# Tuning a minibinder against a polyketide cyclase/dehydrase

The target is a polyketide cyclase/dehydrase from Actinomycetes.

Target sequence: MTTLTLHATGPVAPAEAWDRYLHPARWSSWAPQILGVDTAADRITQGVTGRVRGPLGVTVPFVVDEVDDGSRRWRWTVQVGPARMTLLHWVTSGPDGGTTTGLRVRGPLPLAAGYAPAALVALHGLVRS

Starting binder: PPLSPKKRLLRFFYELFLELQTRFVRIARDEMGLPDEIIDEVLRVMEKMIKIFQALMESPDESFFDEDAPEQEDDLNN

The predicted pose of the binder on its target:
């Protein structure tokens, strides 16, 4: 088990960055590894489930564990084969009206390490695009 | 000696990761239009991950896929 933490800072306002996290239909617009999301929910809340669609036909089931609008933090668990990874995201103010977003990836070390670069690109996408 | 099943799976992830690294700069610059400073930051994280994969391949401990293995923390780009 390991916990890897990543941050990205950019000009997108915190409320907009938070909205980009809250709506699965928007995930493909900022996360290049996500081609789409299969879920009945238009907004994440505790207990929402679904499947993230990635490249090469890969699908990754997930459950949203917690969403806290007040602190702009949310956590979800994804199933990668027999293993699980837990992802905690947050949004804070950054310079000049922008955002710093963070991600804490908890899971088996090879999976977390393998994912970390794609996650970092996605975090930059969240706060830039 | 032949690699264990866990080490073979680890090697597969490592080799896939190296292949993605060789493609990353072209995709990030040419297709995504990422600034060089972001590309460099991601490359530094990739190099840290390569070192982790190498250490895991060299270690006799094969608990690296286990959910109940000892916990570690790392702030990769702060």
């Amino acid at each position: 088990m390991t916990t890897l933490t990543l941050h990205a800072t950019g000009p997108v306002a915190p409320a907009e960055a938070w909205d980009r996290y809250l709506h699965p239909a928007r995930w493909s617009s900022w996360a290049p590894q996500i081609l789409g999301v299969d879920t009945a929910a238009d907004r994440i809340t505790q207990g929402v489930t679904g499947r993230v669609r990635g490249p090469l036909g890969v699908t990754v089931p997930f459950v949203v564990d917690e969403v806290d609008d007040g602190s702009r933090r949310w956590r979800w668990t994804v199933q990668v084969g027999p293993a699980r990874m837990t992802l905690l995201h947050w949004v804070t103010s950054g310079p000049d009206g922008g955002t710093t977003t963070g991600l804490r990836v908890r899971g088996p070390l090879p999976l977390a390490a393998g994912y970390a670069p794609a996650a970092l690109v996605a975090l930059h996408g969240l706060v830039r695009s | 000696p032949p690699l264990s099943p866990k080490k073979r799976l680890l090697r597969f992830f490592y080799e896939l990761f190296l292949e993605l690294q060789t493609r990353f700069v072209r995709i990030a610059r040419d297709e995504m239009g990422l600034p060089d400073e972001i590309i460099d930051e991601v490359l530094r994280v990739m190099e840290k991950m390569i070192k982790i994969f190498q250490a895991l391949m060299e270690s006799p401990d094969e608990s690296f896929f286990d959910e109940d293995a000892p916990e570690q923390e790392d702030d990769l780009n702060n």

Every structure and binding outcome here is a computational prediction rather than a measurement.

## Round 1: L10V

Consider L10V. Predicted affinity is about level with that of the parent, the best design so far, so the mutation is dropped. In the binder's first helix, Leu10 rests against target Pro110, and valine does too. A smaller hydrophobic side chain seems sufficient for this nonpolar ring.

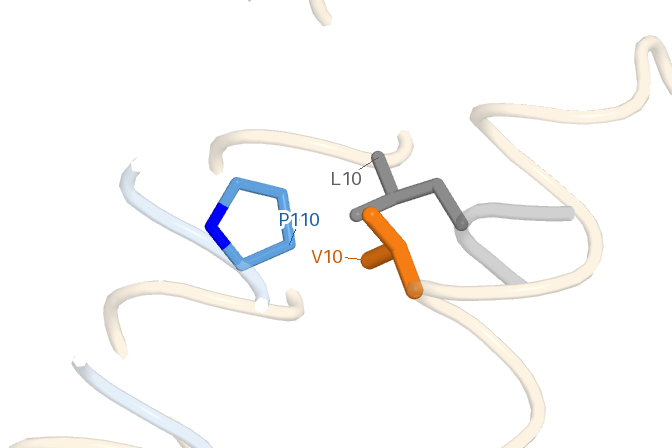
L10V beside target Pro110, with the old side chain gray, the new one orange and the target blue. The close-ups each come from a single predicted structure, whose polar contacts are dashed; the text goes by what most predictions agree on, which may be fewer bonds.

## Round 2: F65L and L76I

Against the parent, the F65L and L76I variant ties on predicted affinity and is set aside. Both positions lie in the binder's long tail. Position 65 trades target Pro110 for Pro108. Ile76 loses target Leu4 but keeps Leu6 and the backbone hydrogen bond to Thr5, which needs no particular side chain.

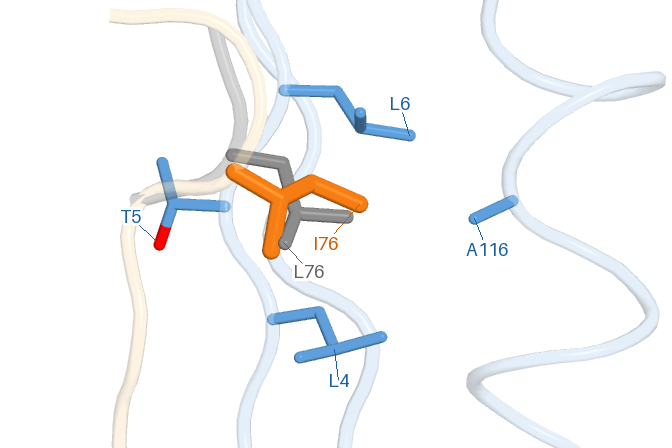
L76I with target Leu4, Thr5, Leu6 and Ala116.

## Round 3: I38L and F64T

When I38L and F64T are introduced, the modelled complex is far weaker, and the parent stays. In the second helix, Leu38 keeps target His124 but loses Arg128. In the tail, Phe64 lies against target Pro110 and forms a backbone hydrogen bond with Leu109, whereas the small, polar Thr64 only grazes Pro110. Hydrogen bonds farther along the tail also disappear. The tail may have lost an anchor, but neither mutation can be blamed alone.

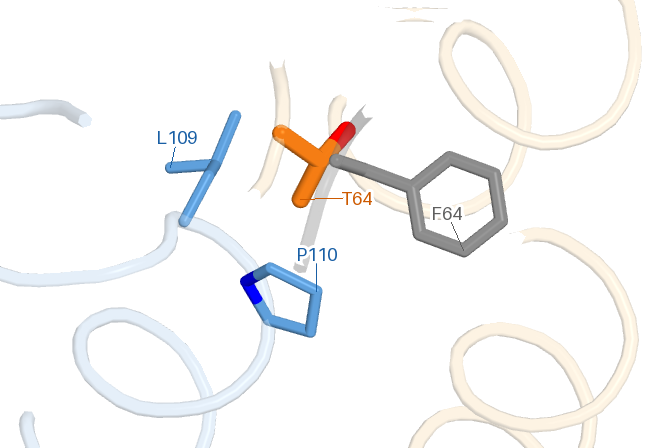
F64T with target Leu109 and Pro110.

## Round 4: L56F

Grafting L56F onto the parent loosens its predicted grip, so leucine stays. Binder Leu56, in the second helix, touches target Leu109 and Pro110. Phenylalanine reaches only Leu109, and binder Phe64 also slips off Pro110. The rigid ring probably fits this corner less neatly than leucine does.

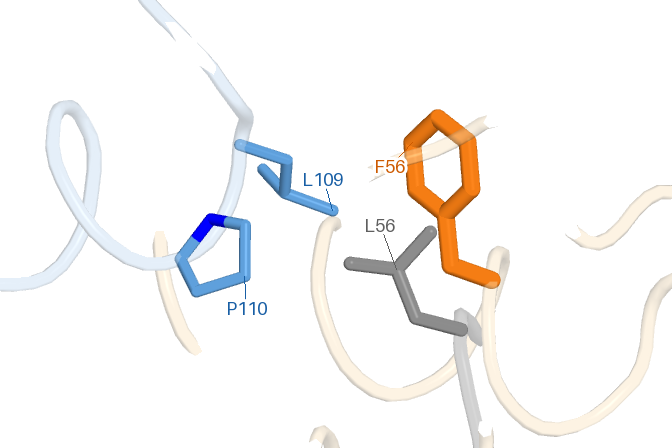
L56F with target Leu109 and Pro110.

## Round 5: M32L and E73S

Take M32L and E73S together. Predicted affinity neither rises nor falls appreciably, and the parent stands. Leucine takes over methionine's contact between the first helix and target Pro32, one hydrophobic side chain replacing another. Tail position 73 hardly reaches target Thr3 as either glutamate or serine.

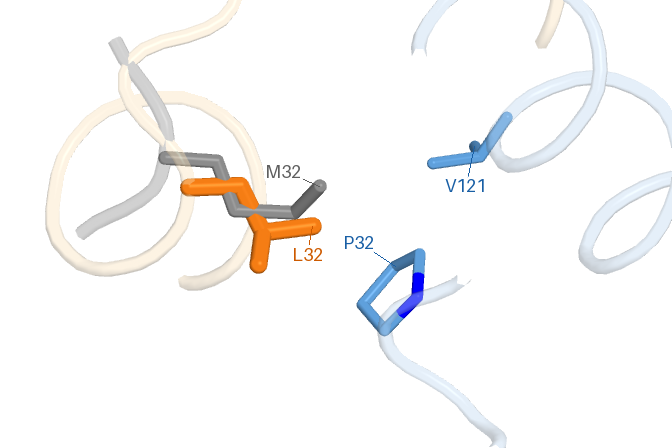
M32L with target Pro32 and Val121.

## Round 6: M46I and F64Y

The M46I and F64Y variant matches the parent on computed affinity and is not kept. Ile46, in the second helix, preserves methionine's contact with target Pro117. Tyr64 stays against target Pro110 but loses the backbone hydrogen bond to Leu109. That bond therefore looks dispensable, and its loss is unlikely to explain round 3 by itself.

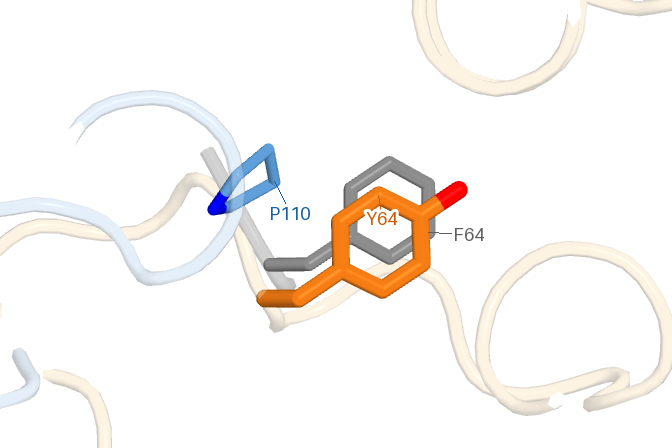
F64Y with target Pro110.

## Round 7: Q72V

With Q72V in place, the predicted complex is about as tight as before, so glutamine remains. This tail residue hydrogen bonds to target Met1 and Thr3 through backbone atoms, which valine supplies equally well. Valine also touches target Thr2, with no evident benefit.

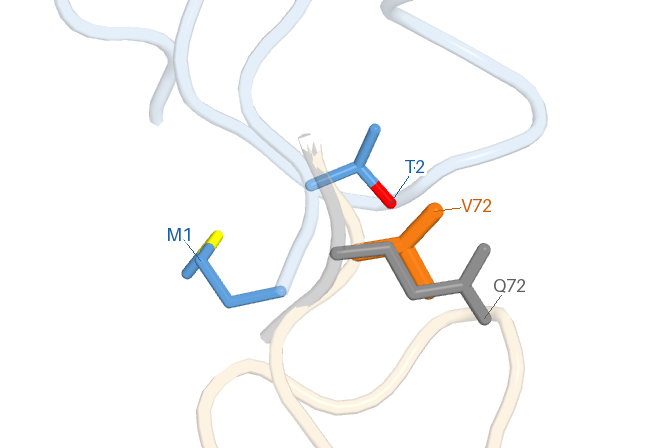
Q72V with target Met1 and Thr2.

## Round 8: L10Q

Putting L10Q into the parent weakens its modelled hold, and the mutation is discarded. Glutamine all but loses leucine's contact with target Pro110. Other contacts shift, with binder Phe17 leaving target Pro117 and binder Gln21 gaining a hydrogen bond to target Gly114. Since valine is tolerated at position 10, polarity is the likely problem.

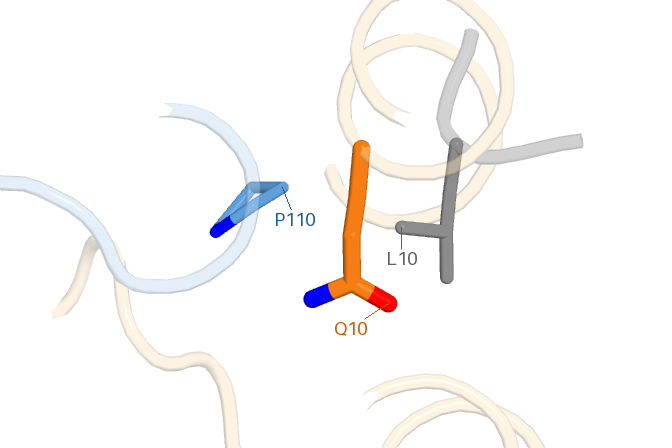
L10Q with target Pro110.

## Round 9: A69D and E73D

Consider A69D with E73D, both in the tail. Expected affinity is essentially unchanged, and neither is retained. Position 69 only brushes target Met1 before and after. Asp73 sits closer to target Thr3 than the longer glutamate and hydrogen bonds to Thr5. Such polar contacts compete with water, which may explain why they add so little.

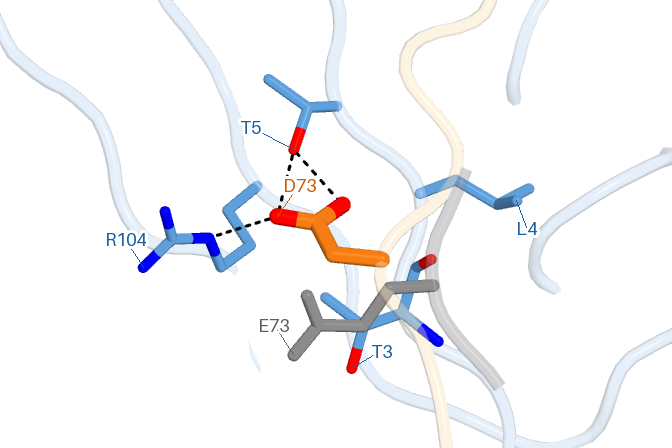
E73D with target Thr3, Leu4, Thr5 and Arg104.

## Round 10: F24Y

Against the parent, the F24Y variant wins on predicted affinity and becomes the new parent. Phe24, in the first helix, touches target Val121, while Tyr24 spans target Pro32, Gln33 and Ala118. Its hydroxyl may suit the partly polar surroundings of Gln33, although no hydrogen bond from it appears.

Nearby, binder Gln21 now meets target Pro117 and hydrogen bonds to the backbone of Gly114. Those contacts also arise with L10Q, so they do not guarantee a gain.

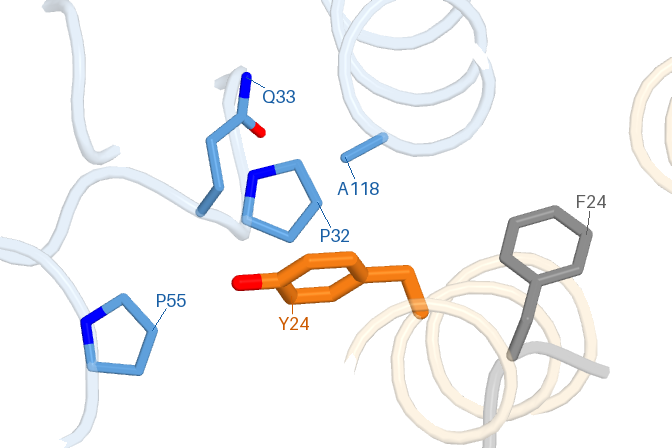
F24Y, with the old binder laid onto the new pose, beside target Pro32, Gln33, Pro55 and Ala118.

## Round 11: L76F

When L76F is introduced, the modelled complex is about equally tight, so the Tyr24 parent carries on. Phenylalanine keeps leucine's contacts with target Leu4 and Leu6 and its backbone bond to Thr5, and also reaches Ala116. Extra hydrophobic bulk near the tail's tip appears to be accepted without reward.

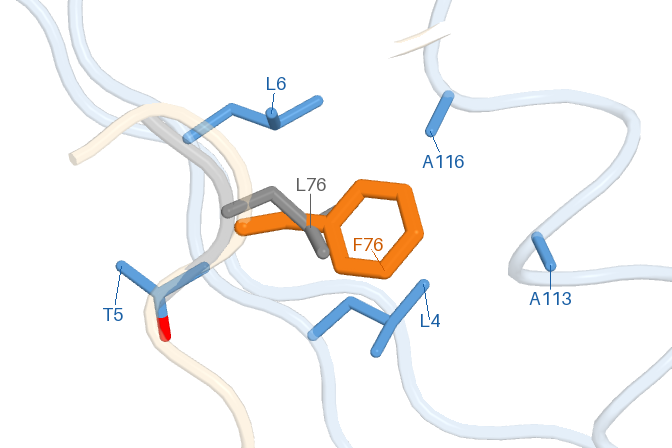
L76F with target Leu4, Thr5, Leu6, Ala113 and Ala116.

## Round 12: D66I

Adding D66I leaves the parent's predicted grip much the same, and aspartate stays. Either residue at this tail position scarcely touches target Met1. Even a switch from charged to hydrophobic can matter little when there is almost nothing to press against.

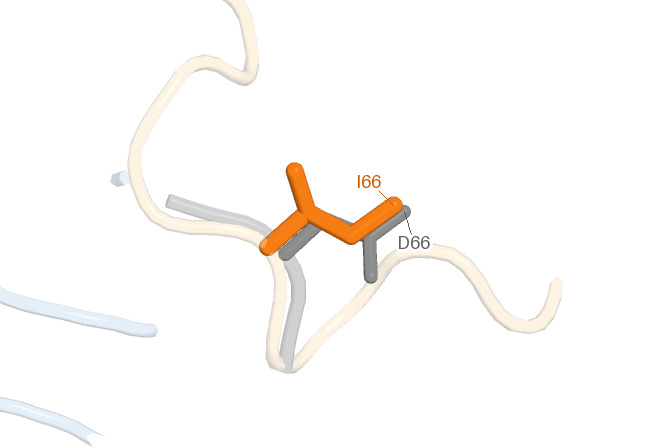
D66I, with no target residue close enough to draw.

## Round 13: D74K and L76Y

Now take D74K and L76Y. Computed affinity holds roughly steady, and the pair is dropped. Lys74 reverses the charge yet keeps the backbone hydrogen bonds to target Thr3 and Thr5. Tyr76, like phenylalanine, retains leucine's contacts and adds target Ala116. This stretch of tail seems to follow the target's strand mainly through its backbone.

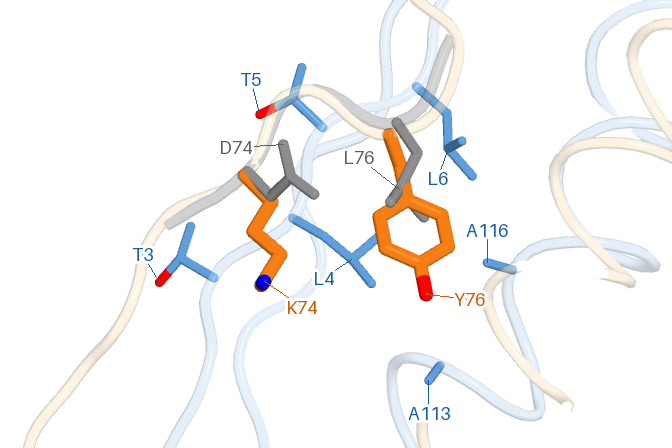
D74K and L76Y with target Thr3, Leu4, Thr5, Leu6, Ala113 and Ala116.

## Round 14: I52L and A69S

The I52L and A69S variant draws with the parent on predicted affinity and goes no further. In the second helix, Leu52 keeps target Leu109 but gives up Ala113. Ser69 loses the backbone hydrogen bond that alanine makes to target Met1 in this parent. Neither lost contact appears essential.

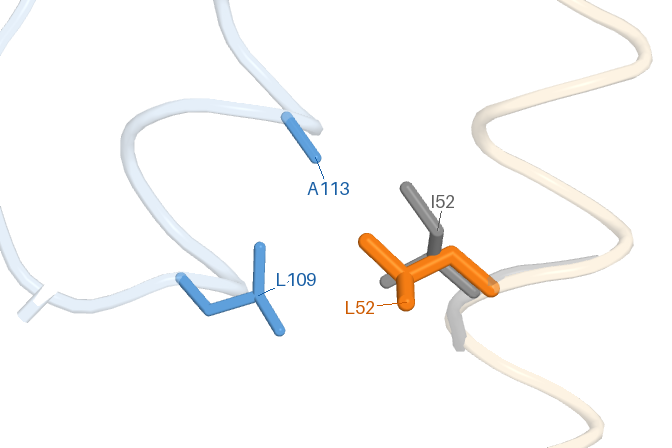
I52L with target Leu109 and Ala113.

## Round 15: Q21N and Y24M

When Q21N and Y24M are introduced, the predicted complex is tighter, and both pass into the new parent. They sit about a turn apart on the first helix. The shorter Asn21 keeps glutamine's contact with target Pro117 and its hydrogen bond to the Gly114 backbone, and also bonds to the backbone of Ala118. Met24 retains target Pro32, Gln33 and Ala118 while adding Val121.

A compact amide beside a flexible hydrophobic chain may let the helix settle more snugly, but the mutations arrive together and their contributions cannot be separated.

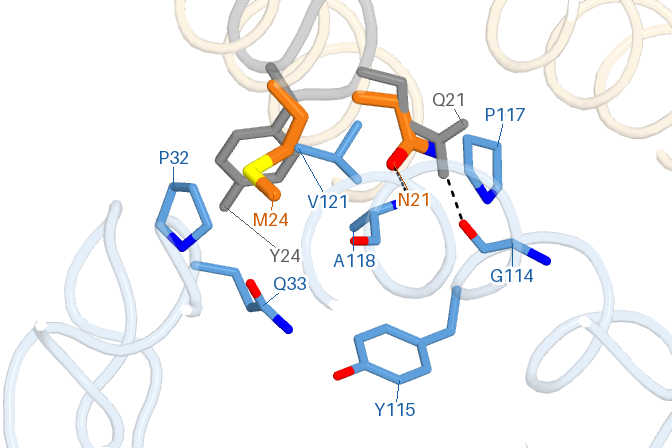
Q21N and Y24M with target Pro32, Gln33, Gly114, Tyr115, Pro117, Ala118 and Val121.

## Round 16: E41Y

Grafting E41Y onto this parent leaves its expected grip about unchanged, so glutamate stays. Glu41, in the second helix, leans on target Leu120 and hydrogen bonds to His124. Tyrosine keeps only the Leu120 contact, suggesting that the bond is worth little or that the ring compensates for it.

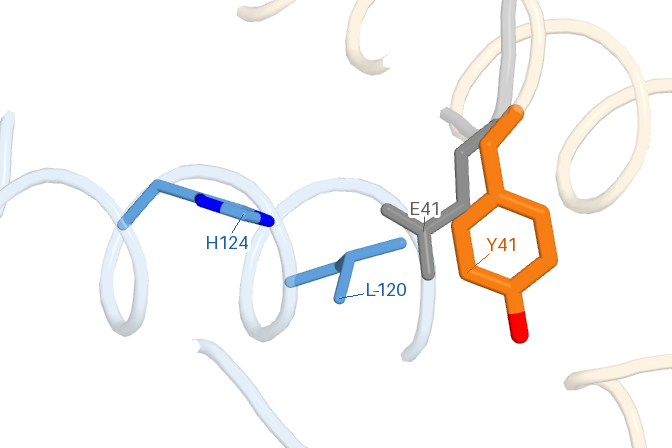
E41Y with target Leu120 and His124.

## Round 17: E19I and M24V

Consider E19I with M24V, both in the first helix. Predicted affinity stays near the parent's, and neither is adopted. Ile19 largely loses glutamate's contact with target Leu56. Val24 touches the same target residues as methionine, so a small hydrophobic side chain appears able to fill this site, at least alongside Asn21.

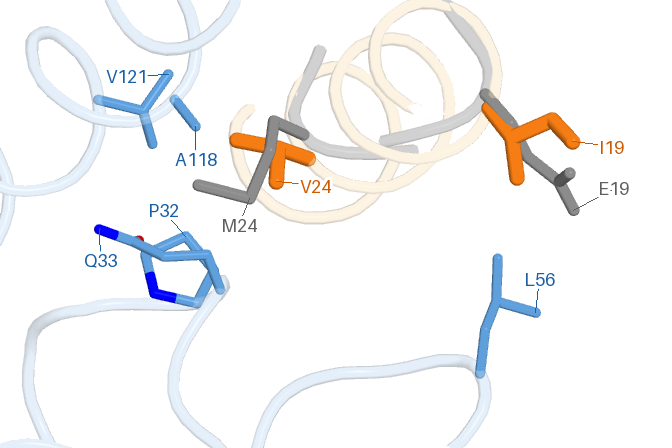
E19I and M24V with target Pro32, Gln33, Leu56, Ala118 and Val121.

## The final design: Q21N and F24M

The best design is the round 15 variant: PPLSPKKRLLRFFYELFLELNTRMVRIARDEMGLPDEIIDEVLRVMEKMIKIFQALMESPDESFFDEDAPEQEDDLNN

It differs from the start only by Q21N and F24M, the latter by way of tyrosine, and its predicted binding is far better.

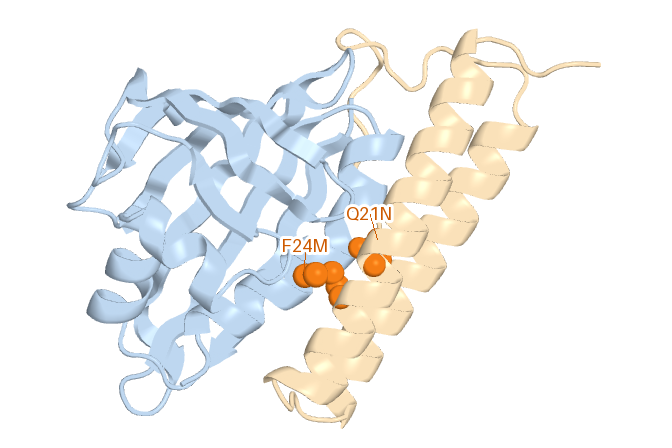
The final complex, with the target pale blue, the binder pale orange and the Q21N and F24M side chains as orange spheres.

## What this target wants from a binder

The predictions favor hydrophobic side chains along the target's helical stretch from Leu109 to Val121, with a polar group placed to meet its backbone. Both gains involve the middle of the binder's first helix. The favored pairing is asparagine at 21, bonding to target Gly114 and Ala118, with a residue at 24 that bridges target Pro32, Gln33, Ala118 and Val121. Methionine does this, and valine appears to as well.

Around target Pro110, the models favor keeping a nonpolar cluster: leucine or valine at binder position 10, leucine at 56 and probably an aromatic ring at 64. Binder Phe13, Phe17, Val42, Val45, Met49 and Phe53 also line the interface, though their importance is untested. The changes to avoid are glutamine at 10, phenylalanine at 56 and the combination of I38L with F64T.

The tail from position 66 onward tolerates every substitution tried and rewards none. For tighter predicted binding, the fit around binder positions 21 and 24 is the more promising place to work.